# Redesigning a nanobody against the sulfur reduction protein DsrE

The target was the sulfur reduction protein DsrE from the Asgard group.

Target sequence: MEMERVLIIFRKGPYGHINSLEGIRIAQGLLVLDVEADAVFIDDGVFNLVKDQNPTGIGHHSVMGALEAMHRYDIPIFACKQSMQKRGLTIEDIDPALEVKVISLEELSDLLLQAEATIAL

Starting nanobody, numbered sequentially rather than by an antibody scheme: QVQLQESGGGLVQPGGSLRLSCAASGSISSISYMGWYRQVPGKERELVATISKDGDTQFADSARGRFTISRGNAKNTVYLQMNNLKPEDTAVYYCWSFVIRGGRQSTWGQGTQVTVSS

In silico complex, binder last:
């Protein structure tokens, strides 16, 4: 029997936006319903993945904790390579503990084609 | 389907070097990432290093600066060069591959023992 798969697309950065936290809550809720989720960060969304370099009370801290939880629950985290390159980011800017997979546009297309539903934030 | 064959493990003294090799066969055109994880008995399997189809590399903090990862051009082989080995590097090292096309899937090798001891 084929597993249901939902692709959650994070397009907006962490500061001043609640969409990233809501996306992560959706992913966790899908797991409770026995629905597989994948997370992909594109455009400004790639900034959510950058290591926190200022750990004061900025909202980025809560996003990083939620990303760690998502990884702990085996939700794969992908980042669009083109989006990172346009923003001067490399995989070295990302915490390796998250095991983020930096993917090409072709690989992003593969994720979209295999998803049964998409949620863009 | 992807199959992984590891080689190069063994016993080495502290400060020594080892080179691990992993050859992928089967449906290898679909592989997005290859890499190495390791496991110490009683602990969870942990990342050591990965390399993407495009050559993007990532290392665990414990490996950065001492280990390098590379991918053979046409052979679909990944290499882990481990230098300045320490007793805490002792573990079973697993080759890993990850496929996205046709449904995301991890494939693991059987593991090769690396022991760093005087």
């Amino acid at each position: 029997m084929e597993m249901e798969r939902v692709l959650i697309i994070f397009r907006k950065g962490p500061y001043g936006h609640i969409n990233s936290l809501e996306g992560i809550r959706i992913a966790q809720g899908l797991l409770v319903l026995d629905v597989e989720a994948d997370a992909v960060f594109i455009d400004d969304g790639v900034f959510n993945l950058v290591k926190d370099q200022n750990p004061t009370g900025i909202g980025h801290h809560s996003v990083m904790g939620a990303l760690e939880a998502m990884h702990r629950y085996d939700i794969p985290i992908f980042a669009c390579k083109q989006s990172m390159q346009k923003r001067g980011l490399t995989i070295e800017d990302i915490d390796p503990a998250l095991e983020v997979k930096v993917i090409s546009l072709e690989e992003l297309s593969d994720l979209l084609l295999q998803a049964e539903a998409t949620i863009a934030l | 389907q992807v199959q992984l064959q590891e080689s190069g493990g063994g016993l080495v003294q502290p400060g020594g070097s080892l080179r691990l090799s992993c050859a992928a066969s089967g449906s290898i055109s679909s592989i997005s990432y290859m890499g190495w994880y390791r496991q110490v008995p009683g602990k969870e399997r942990e990342l050591v290093a990965t390399i993407s189809k495009d050559g993007d590399t990532q290392f665990a903090d414990s490996a950065r600066g001492r280990f390098t990862i590379s991918r053979g051009n046409a052979k679909n082989t990944v290499y882990l060069q481990m230098n300045n080995l320490k007793p805490e590097d002792t573990a079973v090292y697993y080759c890993w591959s990850f496929v996205i096309r046709g449904g995301r899937q991890s494939t693991w090798g059987q593991g090769t023992q690396v022991t760093v001891s005087s």

All structures and binding effects described here were predicted by computer, and none was measured in a lab.

## Design 1: S32->N

S32, in the binder's CDR1 loop, made a hydrogen bond to the target's E107. The bottom line on S32->N was much poorer predicted binding. The variant could not be placed reliably on the target, leaving no new contacts to inspect. Asparagine can also form hydrogen bonds, but its extra length may have been awkward in this version of the binder. The starting design remained the running best.

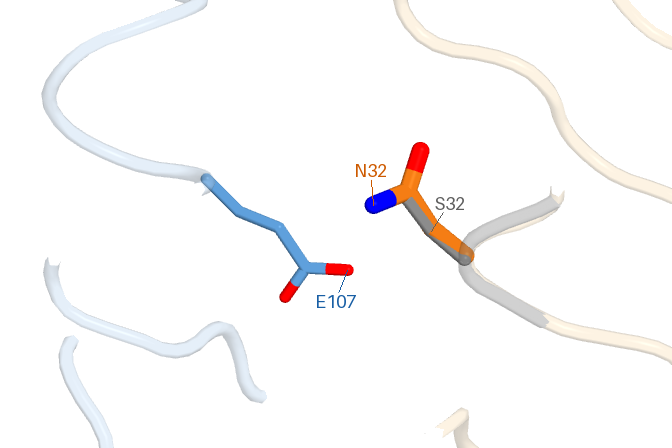
S32->N overlaid on the earlier pose, with the old side chain in gray, the new one in orange and the target's E107 in blue. Only one of the repeated predictions is pictured each time, with dashes for its possible hydrogen bonds; the text goes by what most predictions agree on, which may be fewer bonds.

## Design 2: S52->V

The binder's S52, in CDR2, only grazed the target's V102. Carrying S52->V, the nanobody was predicted to be a far weaker binder than the running best, and no dependable complex emerged. So faint a contact hardly explained the loss, although a branched, nonpolar valine may have fitted badly where a small polar residue had been.

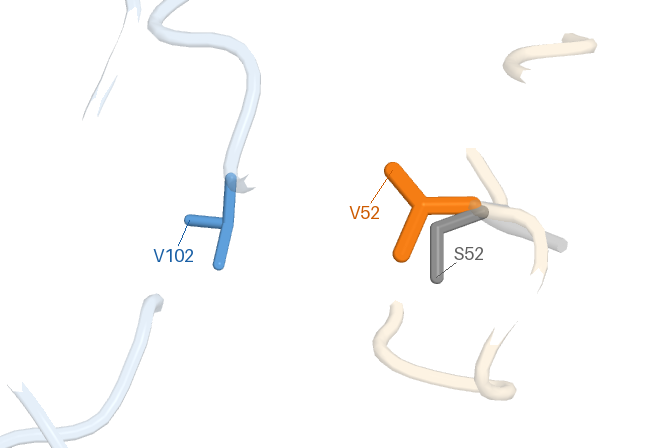
S52->V overlaid on the earlier pose, beside the target's V102.

## Design 3: D54->N

D54 in CDR2 formed a salt bridge with the target's K81. Given D54->N, modelled binding dropped sharply, and the binder's position became uncertain. Asparagine has nearly the shape of aspartate without the charge, which suggested that the starting design benefited from negative charge near that lysine.

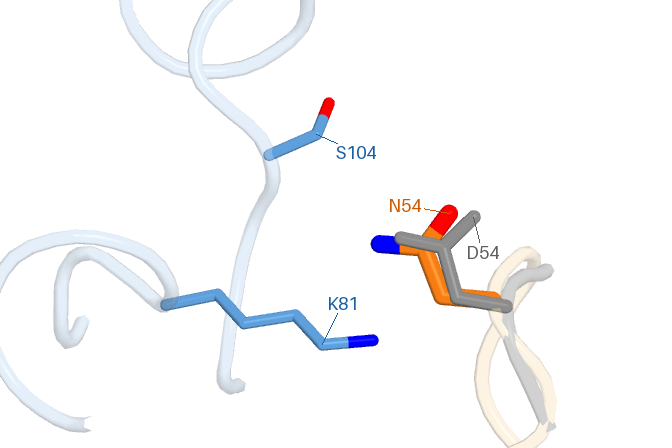
D54->N overlaid on the earlier pose, with the target's K81 and S104.

## Design 4: D54->L + I100->Y + R104->H

While the binder's D54 paired with the target's K81, I100 in CDR3 rested against the target's F78, E107 and L111 and made a backbone hydrogen bond to its Q114. R104, also in CDR3, formed salt bridges with the target's E36 and D38, touched P76, bonded through its backbone to Q114 and lay near the positively charged R5.

It seemed from the prediction that these changes left affinity far lower. No clear binding arrangement was found. Lost salt bridges or crowding by the tyrosine could have been responsible, but the effects could not be separated.

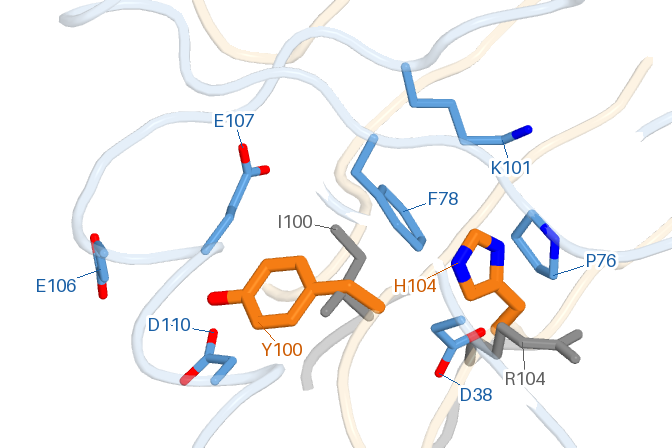
I100->Y + R104->H overlaid on the earlier pose, among target residues including D38, P76, F78 and E107.

## Design 5: V99->T

The binder's V99, in CDR3, had no lasting contact with the target. For the V99->T variant, predicted affinity improved greatly, and it became the running best.

T99 made no lasting contact either, but the binder's Q58 gained a hydrogen bond to the backbone of the target's I94. Threonine keeps valine's branched shape while trading a methyl for a hydroxyl, which may have helped the loop position its neighbors F98 and I100. The contacts alone did not explain so large a gain.

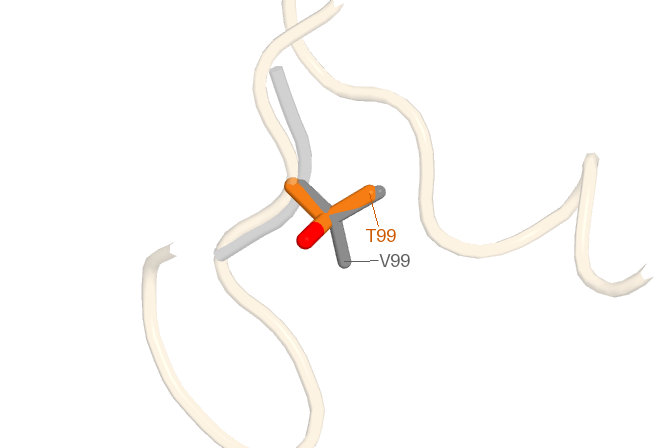
V99->T, with no target residue near enough to be drawn.

## Design 6: S32->N

The asparagine change came up again, now on the binder carrying T99, where S32 still hydrogen-bonded to the target's E107. The computed verdict on S32->N was much poorer binding, with no trustworthy placement. Whatever T99 contributed was apparently not enough to accommodate this change.

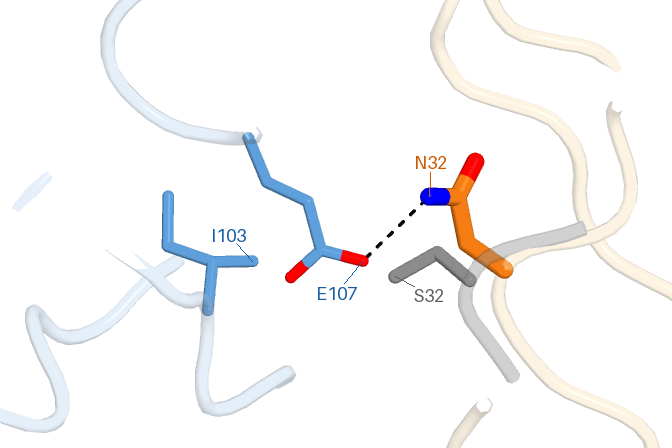
S32->N near the target's I103 and E107.

## Design 7: T57->A + F59->A + Q105->R

In CDR2, T57 brushed the target's I91 and F59 brushed its P96. Q105 in CDR3 had no regular partner on the target. With all three changes, the nanobody was predicted to be a stronger binder than the running best, so they were carried forward along with T99.

Both alanines kept the same faint contacts. R105 formed a salt bridge with the target's D38, hydrogen-bonded to its Q114 and lay against its R5 despite their shared charge. The binder's D56 also settled against the target's K81, and its G102 gained a backbone hydrogen bond to Q114. Meanwhile, the binder's D54 and R101 lost their respective salt bridges to the target's K81 and E106, and its R104 no longer sat close to R5. Arginine's reach and charge offered the likeliest explanation, though the alanines may have contributed.

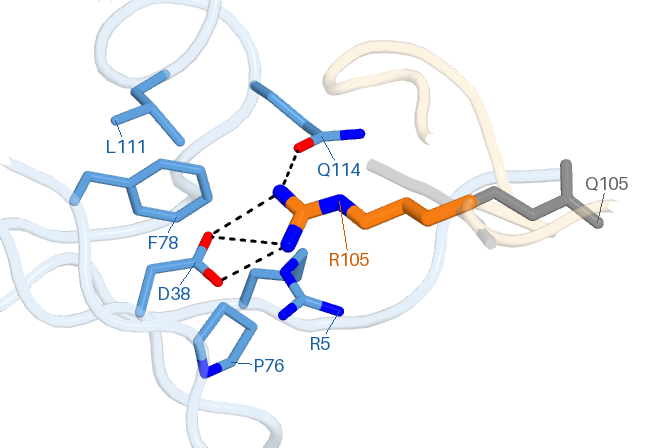
Q105->R with the target's R5, D38, P76, F78, L111 and Q114.

## Design 8: Y33->I + D56->P + I100->T

Y33 in CDR1 leaned on the target's K101 and hydrogen-bonded to the backbone of its V102. D56 in CDR2 paired with the target's K81 and touched its I91, while the binder's I100 nestled among the target's F78, E107, D110 and L111.

Given these changes, predicted binding fell steeply, and the model found no convincing complex. An aromatic ring, a charge and some nonpolar surface had gone at once, and any of them could have mattered.

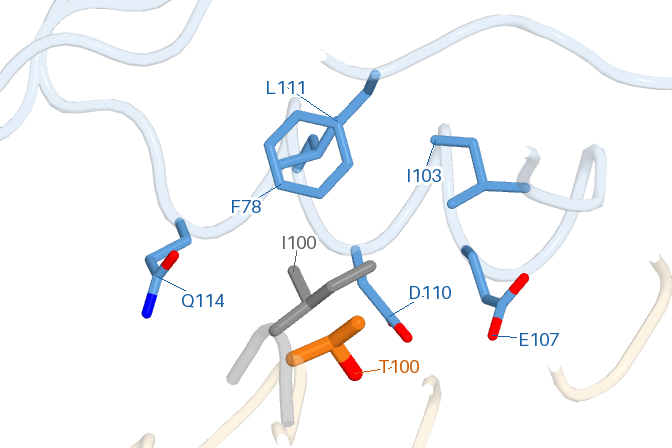
I100->T overlaid on the earlier pose, with target residues including F78, E107, D110 and L111.

## Design 9: R105->N

The binder's R105 engaged the target's D38, Q114 and R5. R105->N appeared to leave computed affinity far lower, with no settled position for the binder. Short, neutral asparagine could not supply the salt bridge and probably lacked the reach for the other contacts. That was only a partial explanation, since earlier designs had docked with a neutral glutamine here.

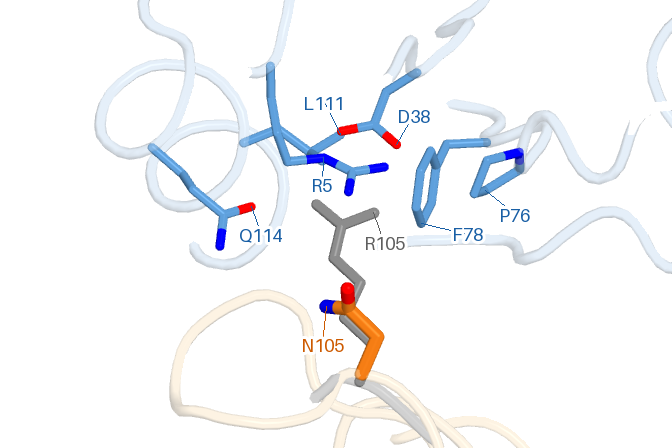
R105->N overlaid on the earlier pose, with target residues including R5, D38 and Q114.

## Design 10: Y33->G

The binder's Y33 lay against the target's K101 and bonded to the backbone of its V102. For the Y33->G variant, expected affinity declined sharply.

G33 had no consistent contact, and the binder shifted. Its framework residues Y37 and L47 lost a hydrogen bond and a packing contact, respectively, with the target's E99, and its D56 no longer pressed against the target's K81. New contacts with the target's I91, I103 and P76 did not compensate. The tyrosine probably helped set the orientation of the whole binder.

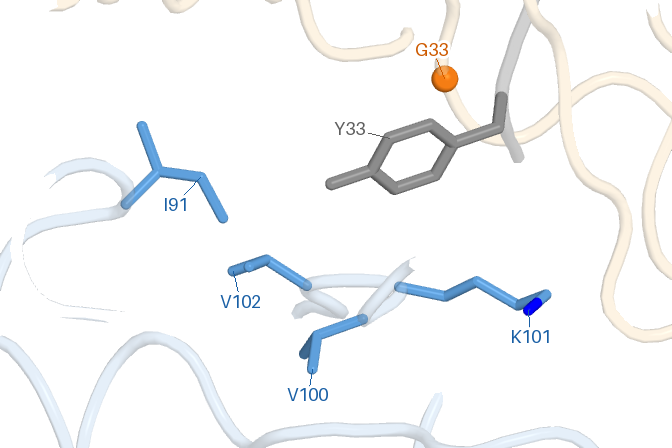
Y33->G with the target's I91, V100, K101 and V102.

## Design 11: F98->L

F98 in CDR3 sat snugly against the target's F78 and K101. The upshot of F98->L was much poorer predicted binding.

L98 only skimmed those two residues, and the binder moved. Its D56, I100 and G102 lost contacts with the target's K81, D110 and Q114, respectively. Being nonpolar was apparently not enough here: the broad phenyl ring probably filled space that leucine could not.

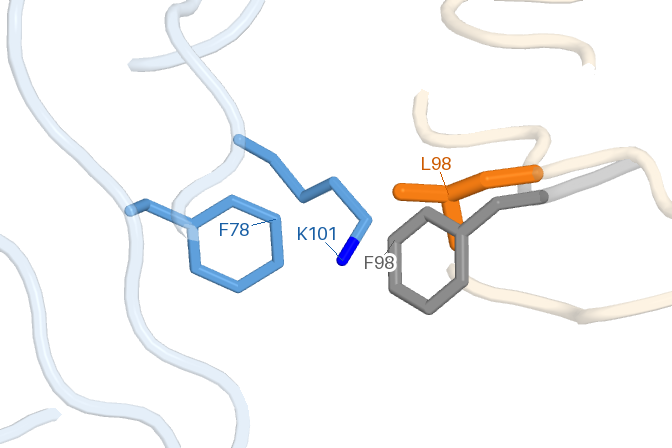
F98->L with the target's F78 and K101.

## Design 12: Y33->F + A59->K + F98->N

The binder's Y33 and F98 both touched the target's K101, with Y33 also bonding to its V102 backbone and F98 meeting its F78. A59 in CDR2 lightly touched the target's P96. Carrying these changes, the nanobody was expected to bind far more weakly than the running best.

Its placement was unreliable. Removing the hydroxyl at position 33 and the ring at 98 were both plausible causes, and the added lysine could not be ruled out.

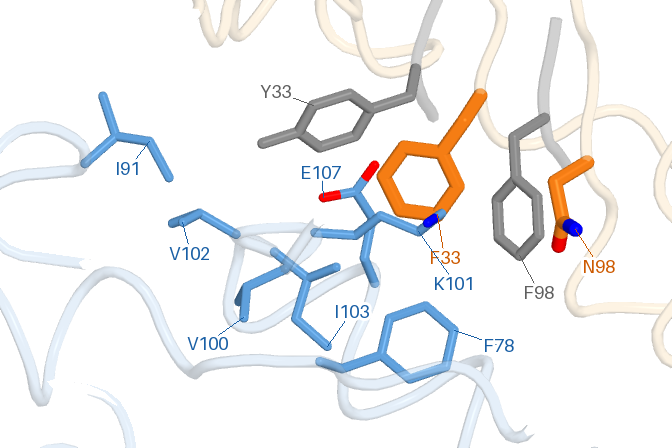
Y33->F + F98->N among target residues including F78, K101 and V102.

## Design 13: Y33->K + S52->D + I100->M

The binder's Y33 contacted the target's K101 and V102, and its S52 just reached V102. Its I100 covered the target's patch around F78 and L111 and bonded to Q114. With these changes, modelled binding dropped a long way.

K33 kept the hydrogen bond to V102 but lost the packing against K101, and D52 had no stable partner. M100 touched the target's F78, I103, E107 and L111 without the Q114 bond. The binder shifted, and its Q58 lost its hydrogen bonds to the target's backbone. Putting a lysine beside the target's K101 may have been unfavorable, but that change was not tested alone.

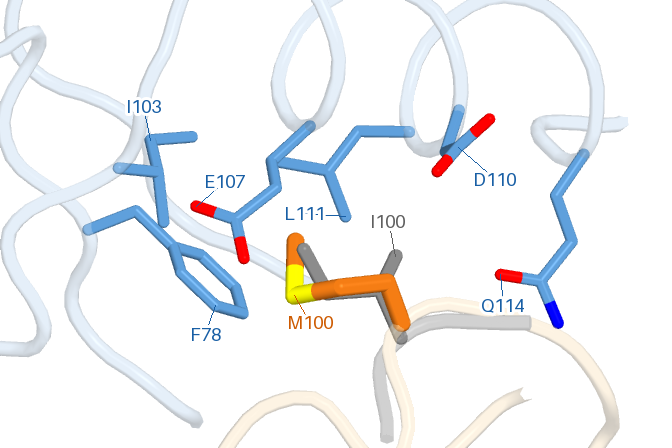
I100->M with target residues including F78, I103, E107 and L111.

## Design 14: S32->N + R101->S + G103->P

The binder's S32 hydrogen-bonded to the target's E107. In CDR3, R101 formed a salt bridge with the target's D110, and G103 had no persistent contact. It seemed that these changes left predicted affinity about where it was, and the running best was kept.

N32 both bonded to and rested against E107, S101 only grazed the target's D110 and Q114, and P103 found no partner. The binder's D54 regained its salt bridge with the target's K81, while its G102 lost the bond to Q114. The D110 salt bridge thus looked dispensable in this setting. The CDR3 changes also appeared to make N32 tolerable, for reasons the contacts did not reveal.

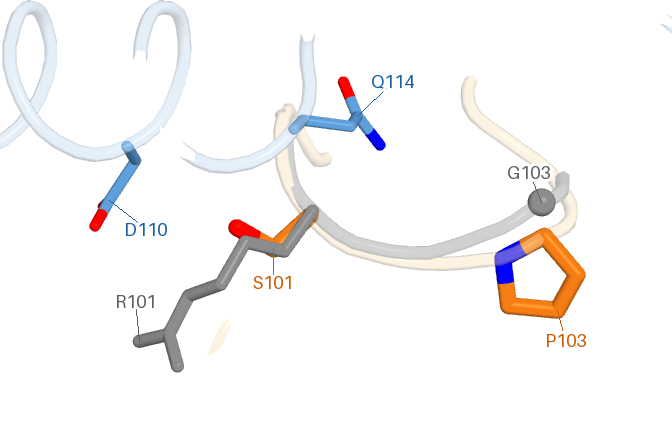
R101->S + G103->P with the target's D110 and Q114.

## Design 15: G103->H

The binder's G103 sat in CDR3 without steadily touching the target. For the G103->H variant, computed affinity held roughly steady, and the change was not carried forward. H103 made no sustained contact either, although the salt bridge from the binder's D54 to the target's K81 returned. This position probably had room to spare.

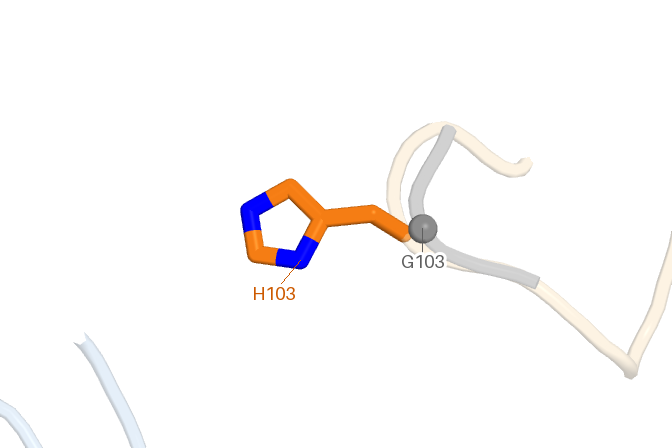
G103->H, with no target residue close enough to show.

## Design 16: Q58->Y + R101->E + G103->W

Q58 in CDR2 hydrogen-bonded to the backbone of the target's I91 and I94 and lay against its I91 and P96. The binder's R101 paired with the target's D110, while its G103 had no partner. The bottom line on this combination was far poorer predicted binding.

No credible complex resulted. Tyrosine probably could not reproduce the bonds of the glutamine amide, and glutamate may have been repelled by D110, but neither effect was isolated.

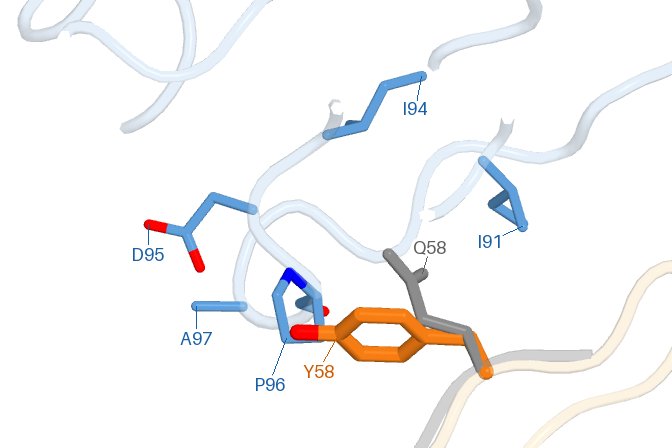
Q58->Y overlaid on the earlier pose, with target residues including I91, I94 and P96.

## Design 17: Y33->K + D54->R + F98->Q

The binder's Y33 and F98 supplied the aromatic contacts with the target's K101, while its D54 only brushed the target's K81 and S104. Carrying these changes, the nanobody was modelled as a far weaker binder than the running best, and its position could not be pinned down. Losing both rings while adding positive charge near two target lysines was a plausible cause.

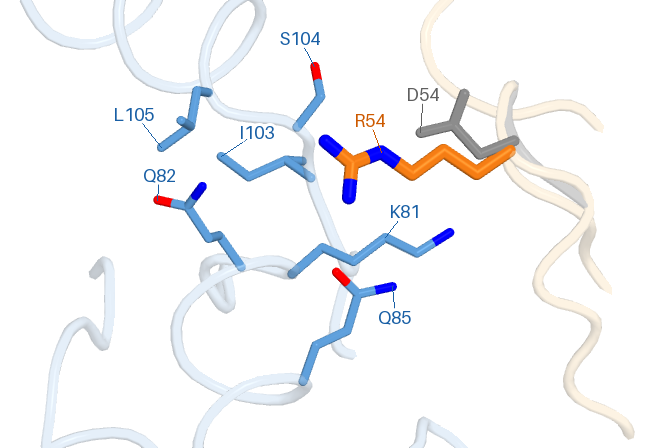
D54->R overlaid on the earlier pose, with target residues including K81 and S104.

## Design 18: S32->N + Y33->R + F98->L

On the binder, S32 bonded to the target's E107, Y33 met its K101 and V102, and F98 met its F78 and K101. Given these changes, expected binding dropped heavily, with no well-defined complex. F98->L had been costly alone, and an arginine near the target's K101 may have added repulsion.

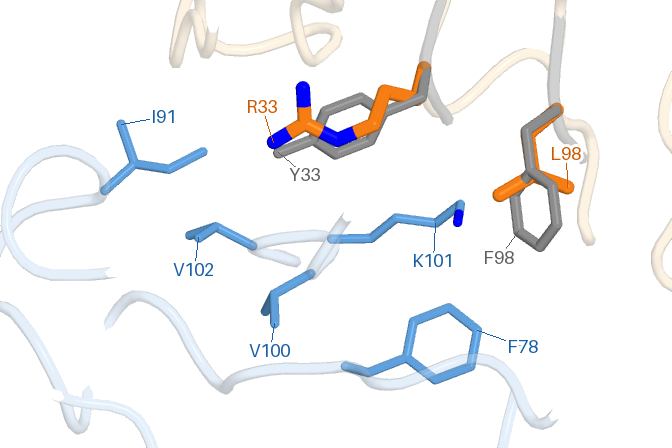
Y33->R + F98->L overlaid on the earlier pose, with target residues including F78, K101 and V102.

## Design 19: Q58->Y + F98->I + R105->L

The binder's Q58 held the target's backbone at I91 and I94, its F98 touched the target's F78 and K101, and its R105 reached the target's R5, D38 and Q114. These changes appeared to leave predicted affinity far lower.

The binder adopted a different pose, with Y58 against the target's G16 and H17, I98 against its Y15, and L105 without a steady partner. Altering three anchoring residues together probably left too little to hold the original arrangement.

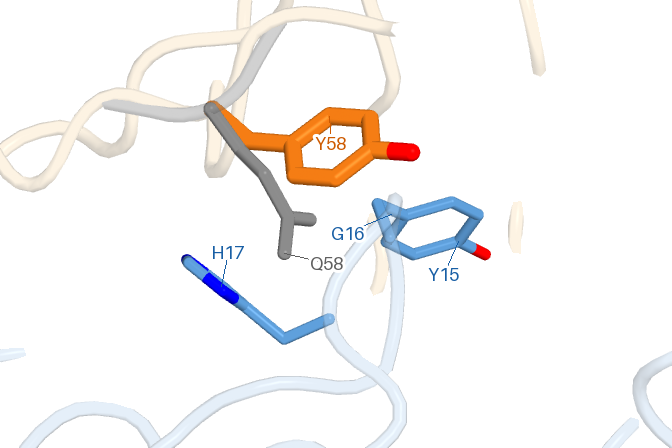
Q58->Y with the target's Y15, G16 and H17, with the earlier binder overlaid on the variant.

## The best design: T57->A + F59->A + V99->T + Q105->R

Design 7 was the best overall. It was predicted to bind far better than the starting nanobody, and its interface was modelled with confidence.

Final sequence: QVQLQESGGGLVQPGGSLRLSCAASGSISSISYMGWYRQVPGKERELVATISKDGDAQAADSARGRFTISRGNAKNTVYLQMNNLKPEDTAVYYCWSFTIRGGRRSTWGQGTQVTVSS

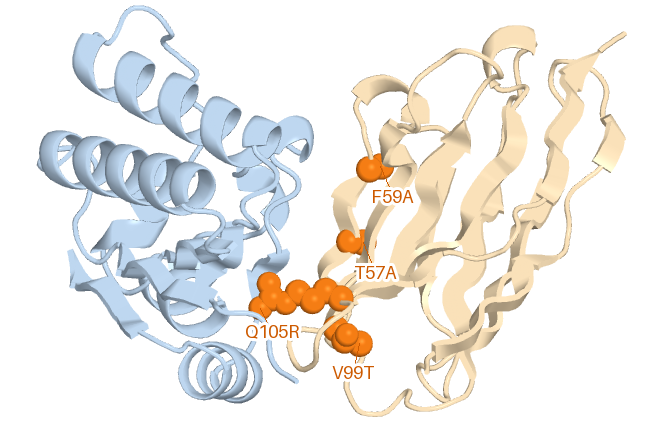
The final complex, with the target in pale blue, the binder in pale orange and the side chains that differ from the start as orange spheres.

## What DsrE wants from a binder

The predictions favored aromatic side chains around the target's K101 and F78. The clearest cases were the binder's Y33, which also bonded to the target's V102 backbone, and F98, where even leucine fell short. The binder's W96 joined them at K101, and its nonpolar I100 covered the target's F78 and L111, though W96 was never changed and I100 was never changed alone.

Around that core, the favored design used polar partners. Its S32 met the target's E107, its acidic D56 met the target's K81, its Q58 bonded to the target's backbone at I91 and I94, and its long, positive R105 reached the target's D38 and Q114. Framework residues Y37 and L47 contacted the target's E99 but went untested. Threonine was strongly favored over valine at binder position 99 despite making no steady contact, while positions 101 and 103 tolerated some variation.

The predictions argued against removing the ring at binder position 33 or 98, shortening R105 to asparagine, or putting valine at 52. Asparagine at 54 was costly in the starting design, and asparagine at 32 was tolerated only alongside R101->S + G103->P. Every design with a positive side chain at 33 or 54, near the target's lysines, also had much weaker predicted binding, although each carried other changes too.